Nanobody side chains against an archease domain

The chosen site on this archease domain-containing protein posed a mixed chemical problem. Its helices, strands and loops placed nonpolar side chains among acidic and basic ones, so a binder had to cover greasy surface while accommodating charges of both signs. All structures and outcomes here were computed, and none was checked by experiment.

Target sequence: MGTIELLDHTADVGLQVHGRDLDDLFRTCAQGLMDYVVANRHEVRTEVVESVSLRADSPEELLMAWLSELIFRVETRQRVYAMFQVQVAEHGKSLTAELLGEPIDPHRHLLDHEVKAVTRHDFQLSRTDQGWTARFILDI

Starting nanobody: EVQLVESGGGLVQAGESLRLSCAASGSISRILQWGWYRQPPGKQREGVAAITDFDYEAYAESVKGRFAISKANAKNTVYLQMNSLRPEDTAVYYCKVVQSGSSYWGQGTQVTVSS

In silico complex, binder last:
């Protein structure tokens, strides 16, 4: 007699992101993270603008900080973001950004996953012939 | 199961300092993030600070510059140093741990700041 057992899903989701330069890469990573938080990101309104300024010792550390700051803000401010304006300077050691979004509205926003953390495991940021690529895992 | 025990709360006057501690025990493998949250009287729980396993620190705007999060990995303990306390900092403070797709919460410690 056969049986069916539903196994717990993994707590991780991986993203691979390509950008033409570091500005584009960091912006696209933020968009990818937010797509897991709110499935209809394109329907999120840009009613509120938030500023972020970050520094790190390397582009990889800067990207990890960027993703961690976004996760923190979604959770602590109860907001979702539609658009990101990102400038990366000092050879990937400095970031300034504007986050454009609104407070979470359960009637309009299709909230998909709780993104709890970004992990250091399998985190990569590399230059390519056509720009930059990043690979990272989100703990959901 | 991960168990979290907060300590260090109490009654203080505005302008004073407190240091909260949160010790984790139980089935500890790899903690990805520690967080401090608070629930003011009659309000929803709100985030205060977080620190990742790669030492990135994030803070709520209302506490930036006054509060500092830190951790002692060898003790599985996170701290929140709270300086220049204000009456609006009055709340039950909760510790949170993220480990392998799960969030674990402490039972909270009361902080009361009198005017």

Residues were numbered sequentially along each chain, without an antibody scheme, and all changes were in the binder. At the start, the binder's CDR2 lay against the target's helical surface, while CDR1 and CDR3 met its strands.

1. The changes p.Gln33Arg and p.Lys96Arg were favored by the calculation over the starting nanobody. In CDR1, Gln33 had only grazed target Lys116 and Ala117, whereas Arg33 formed a salt bridge with target Glu75 and hydrogen-bonded to the Lys116 backbone. In CDR3, Arg96 kept the lysine's bridge to Glu75 and also reached target Glu114. Arginine's broad, charged tip probably suited these acids, outweighing contacts lost at binder Phe54 and Gly101. Both changes were carried forward.

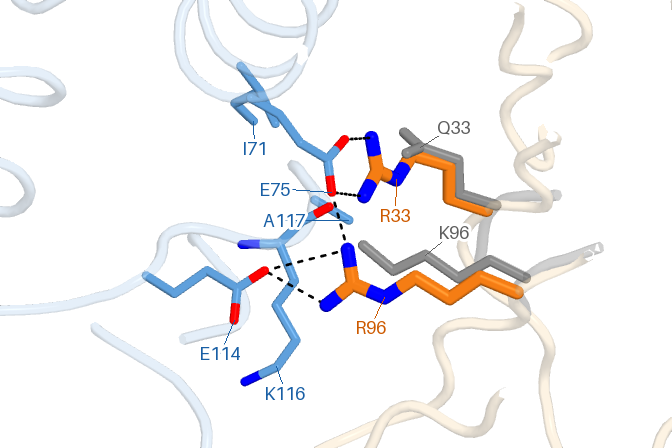
The changes p.Gln33Arg and p.Lys96Arg near target Glu75, Glu114 and Lys116, with old side chains gray, new ones orange and target residues blue. Throughout, dashed lines are the polar contacts of just the one model drawn; the text follows the consensus of the predictions, so the two can differ.

2. With p.Gly101Ser and p.Ser103Tyr in CDR3, predicted affinity fell below that of the best design so far. Ser101 kept glycine's backbone hydrogen bond to target Asp139 and added bonds to Asp139 and the backbone of target Ile140. Tyr103 retained serine's contact with target Lys116 while packing against and hydrogen-bonding to target Glu114. Binder Arg96, however, lost its bridge to Glu114, so the new contacts may have come at a price. Neither change was kept.

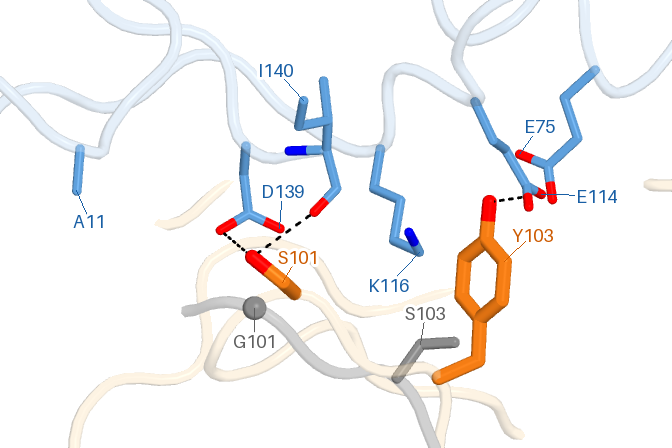
The changes p.Gly101Ser and p.Ser103Tyr with target Glu114, Lys116, Asp139 and Ile140.

3. The pair p.Arg33Gly and p.Arg96Lys was predicted to be strongly deleterious. Gly33 made no stable contact where arginine had held target Glu75 and the Lys116 backbone, and Lys96 bridged to Glu75 but no longer to target Glu114. This supported a role for the arginines together, and both stayed.

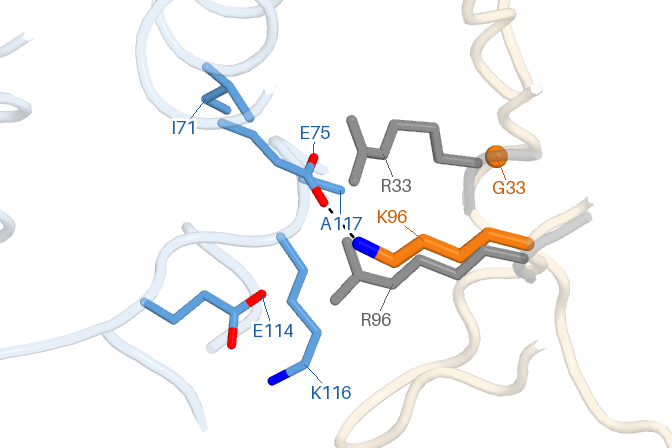
The changes p.Arg33Gly and p.Arg96Lys with target Glu75, Glu114 and Lys116.

4. Predicted binding was greatly reduced by p.Phe54Ala with p.Ser100Tyr. In CDR2, Phe54 had rested on target Met64 and Val118, a nonpolar patch that alanine would struggle to cover. In CDR3, Ser100 had only skimmed target Asp139. The discarded design could not be placed reliably on the target, so its contacts were unknown.

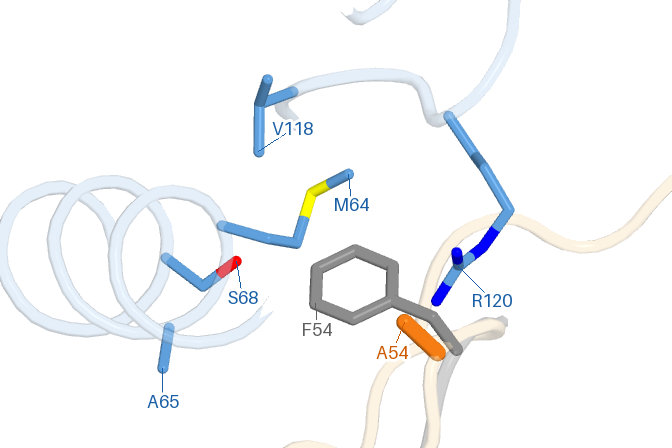
The change p.Phe54Ala with target Met64, Val118 and Arg120.

5. The calculation strongly disfavored p.Arg33Trp with p.Asp53Glu. Tryptophan could not supply the charge that Arg33 had paired with target Glu75, while glutamate lengthened a CDR2 side chain that had just brushed target Arg120. The lost charge was a plausible cause, but no dependable binding arrangement emerged to confirm it. Both changes were dropped.

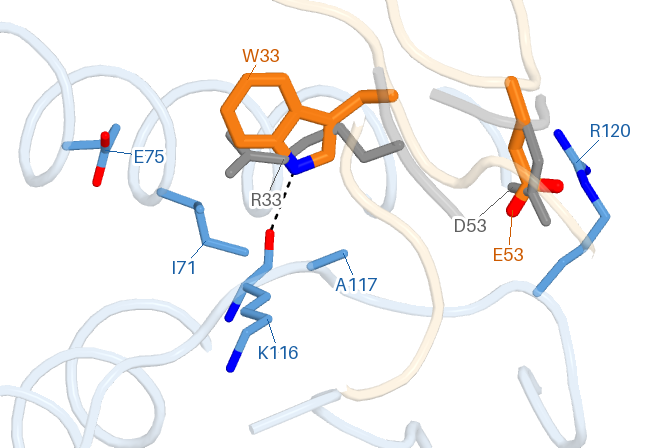
The changes p.Arg33Trp and p.Asp53Glu with target Glu75, Lys116 and Arg120.

6. For p.Thr52Val and p.Tyr59Phe, predicted affinity fell. Each removed a hydroxyl from CDR2, and old and new side chains alike made only glancing contact, position 52 with target Ser68 and position 59 with target Phe72. Binder Gly101 even regained a backbone hydrogen bond to target Lys116. The contacts did not explain the decline, and the pair was set aside.

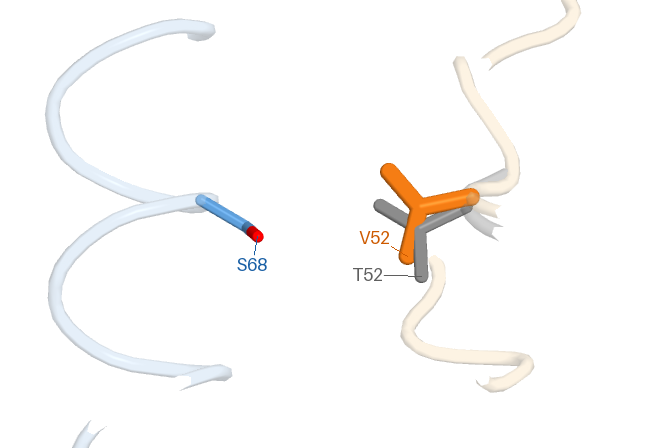
The change p.Thr52Val beside target Ser68.

7. Combining p.Tyr56Met with p.Ser100Arg sharply reduced predicted binding. In CDR2, Tyr56 had packed against target Leu54, Ala65, Ser68 and Glu69 and hydrogen-bonded to Glu69. Methionine offered neither the flat ring nor the hydroxyl, while arginine added bulk and charge near target Asp139. The model found no trustworthy placement, and neither change was retained.

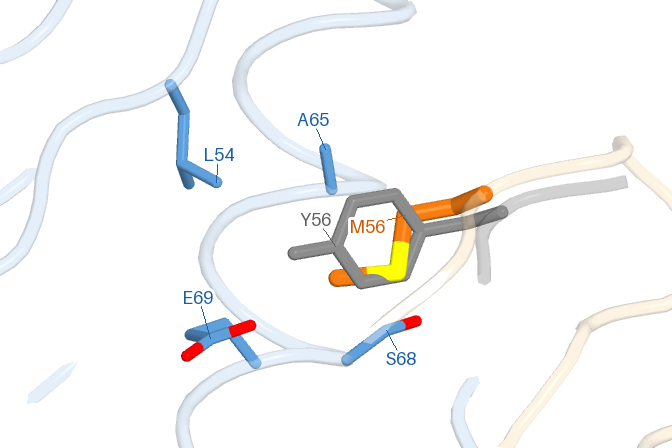
The change p.Tyr56Met with target Leu54, Ala65, Ser68 and Glu69.

8. The changes p.Ala58Ile and p.Ser100Asn were heavily disfavored by the calculation. In CDR2, Ile58 extended alanine's contact with target Phe72 to target Ser68, and Asn100 remained marginal to target Asp139. Binder Gly101 gained a backbone bond to target Lys116, but binder Tyr56 lost its packing on target Leu54 and Glu69. Isoleucine, branched close to the backbone, may have crowded that tyrosine, although Asn100 could also have been responsible. Both were discarded.

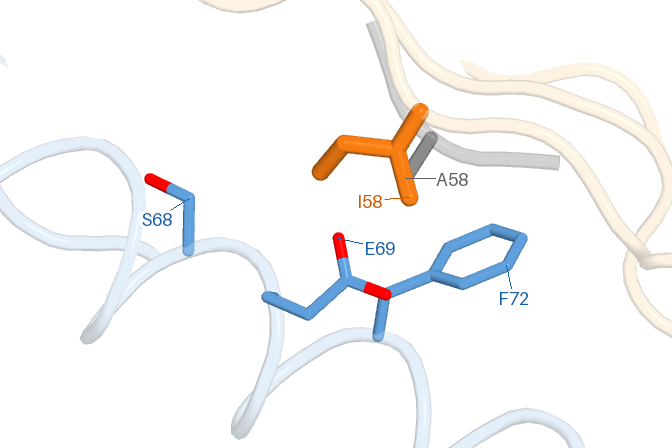
The change p.Ala58Ile with target Ser68, Glu69 and Phe72.

9. Predicted affinity fell steeply with p.Leu32Ser and p.Tyr56Met. In CDR1, Leu32 had lain across target Ala117, Thr119 and Asp139, a stretch that small, polar serine would cover poorly. The Tyr56 ring was also gone from the target's helical face. Losing both packing groups may explain why no credible complex was obtained, and the design was abandoned.

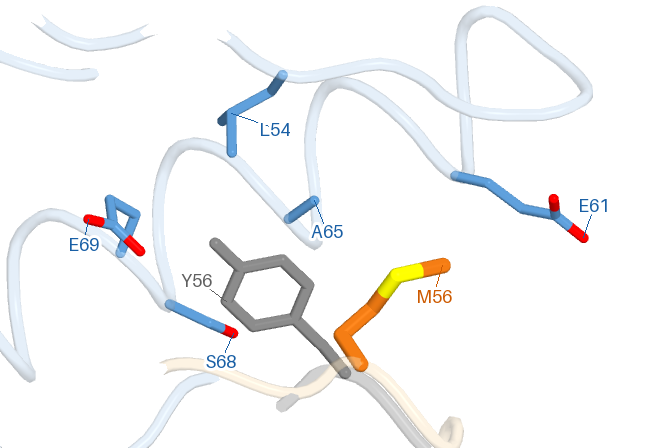
The change p.Tyr56Met with target Leu54, Ala65, Ser68 and Glu69.

10. A design carrying p.Phe54His and p.Gly101Ala was predicted to be severely deleterious. Histidine put a smaller, more polar ring where Phe54 had met target Met64 and Val118. Alanine added a methyl where the Gly101 backbone had bonded to target Asp139. The binder's position was too uncertain to assign contacts, and neither change was adopted.

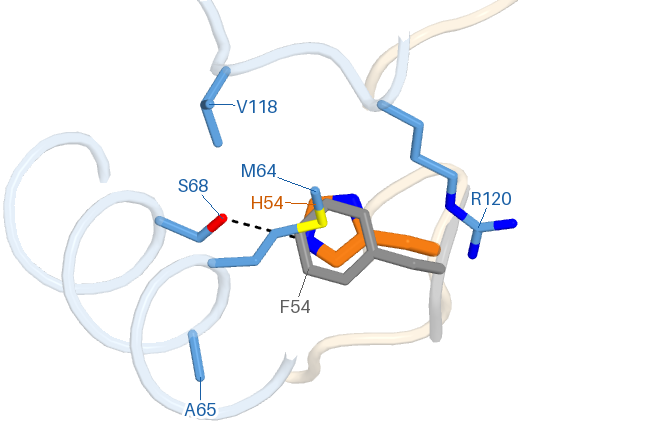
The change p.Phe54His with target Met64, Val118 and Arg120.

11. With p.Ala58Met and p.Val98Ile, predicted affinity rose. Met58 packed against target Ser68 as well as Phe72, and Ile98 in CDR3 kept valine's contact with target Lys116. Met58 reached the same residues as Ile58 had, but binder Tyr56 kept its packing, perhaps because an unbranched, flexible chain fitted more easily. The benefit could not be divided between the changes, and both entered the best design so far.

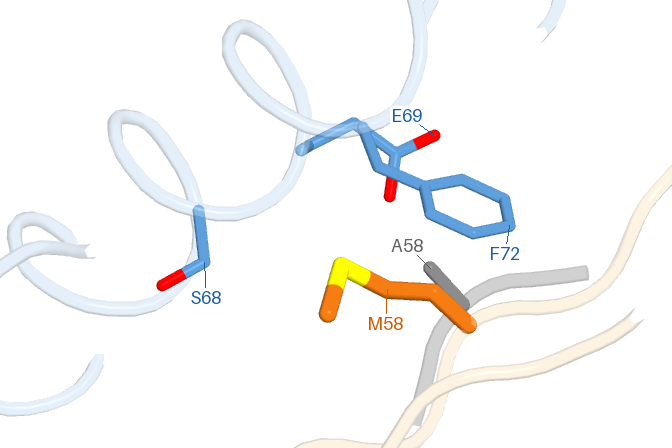
The change p.Ala58Met with target Ser68, Glu69 and Phe72.

12. The pair p.Gly101Ser and p.Ser102Arg was predicted to be roughly neutral. Ser101 hydrogen-bonded to target Asp12, Asp139 and the Ile140 backbone, but gave up the backbone bond that glycine had by then made to target Lys116. Arg102 found no lasting partner where serine had grazed Asp139. New polar bonds may merely have replaced bonds to water, and the best design so far stood.

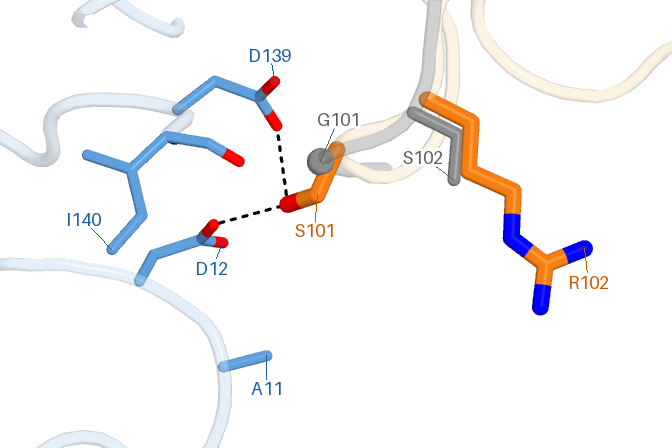
The changes p.Gly101Ser and p.Ser102Arg with target Asp12, Asp139 and Ile140.

13. Predicted binding was improved by p.Arg30Gly with p.Ser103Tyr. In CDR1, Gly30 gave up a faint contact with target His121. Where serine had by then only brushed target Lys116, Tyr103 packed against Lys116 and Glu114 and hydrogen-bonded to Glu114. Binder Arg96 again lost its Glu114 bridge, and binder Arg33 its bond to the Lys116 backbone. Because Tyr103 had made the same contacts in disfavored design 2, the accompanying changes probably mattered. Both changes were carried forward.

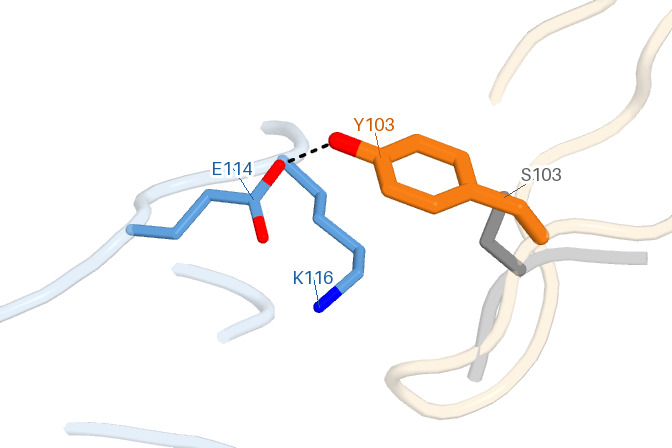
The change p.Ser103Tyr with target Glu114 and Lys116.

14. The calculation markedly disfavored p.Phe54Gln with p.Gly101His. Phe54 had been covering target Met64, Val118 and Arg120; glutamine missed Val118, and binder Tyr56 lost contact with target Ser68. His101 preserved the backbone bonds to target Lys116 and Asp139 and added packing and a hydrogen bond to target Asp12. Poorer nonpolar coverage was the likelier cause, consistent with the other Phe54 replacements. Neither change was kept.

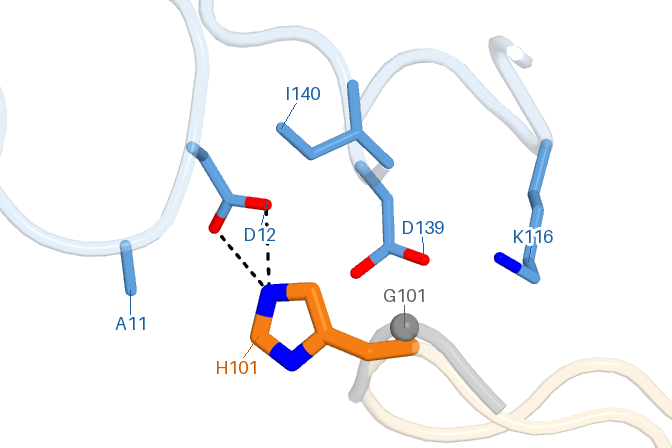
The change p.Gly101His with target Asp12, Lys116 and Asp139.

15. With p.Leu32Gln and p.Tyr103Asp, predicted binding was reduced. Gln32 touched and hydrogen-bonded to target Asp139 but lost leucine's packing on target Ala117 and Thr119. Asp103 traded the tyrosine's contacts for a salt bridge with target Lys116, placing a negative charge near target Glu114. Binder Arg96 recovered its Glu114 bridge, yet lost packing and charge repulsion apparently counted for more. The pair was dropped.

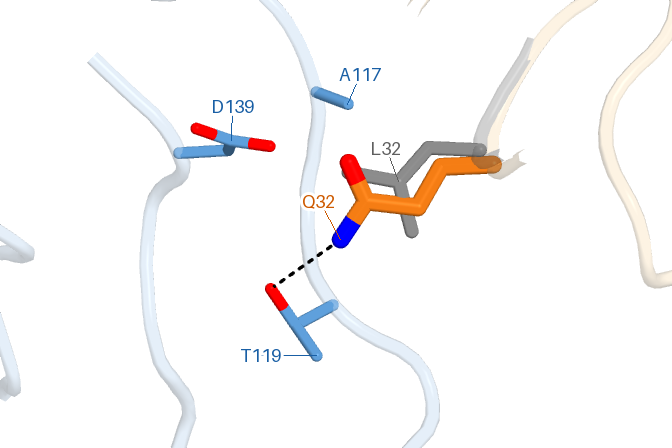
The change p.Leu32Gln with target Ala117, Thr119 and Asp139.

Design 13 was the best overall, combining p.Arg30Gly, p.Gln33Arg, p.Ala58Met, p.Lys96Arg, p.Val98Ile and p.Ser103Tyr. Its predicted binding was greatly improved over the start, and its interface was modelled with confidence.

Final nanobody: EVQLVESGGGLVQAGESLRLSCAASGSISGILRWGWYRQPPGKQREGVAAITDFDYEMYAESVKGRFAISKANAKNTVYLQMNSLRPEDTAVYYCRVIQSGSYYWGQGTQVTVSS

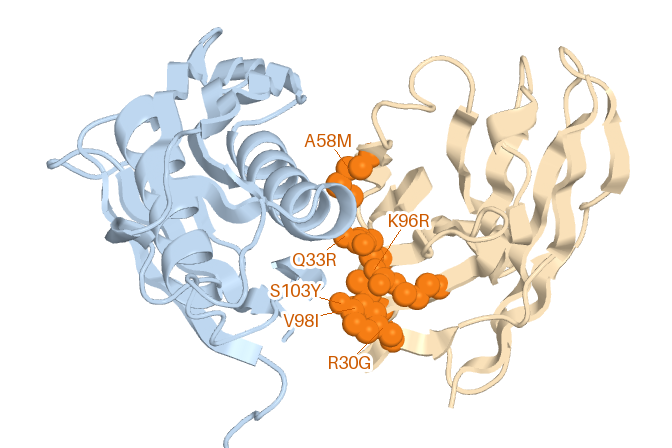
The whole final complex, with the target pale blue, the binder pale orange and side chains that differ from the start as orange spheres.

Although every change was tested in a pair, the predictions consistently favored broad packing groups: binder Phe54 over target Met64, Val118 and Arg120, Tyr56 against target Ala65, Ser68 and Glu69, and Leu32 across target Ala117 and Thr119. They also favored arginines at binder positions 33 and 96 facing target Glu75, which binder Tyr37 hydrogen-bonded throughout. Around this core, the preferred binder had flexible Met58 on target Phe72, Ile98 and Tyr103 on target Lys116, and Gly101 offering its backbone to target Lys116 and Asp139.

The calculations disfavored designs with smaller or more polar residues at binder positions 32 and 54, methionine at 56, an uncharged residue at 33, isoleucine at 58, an acid at 103 or a larger residue at 100. Extra hydrogen bonds from position 101 never accompanied a predicted gain.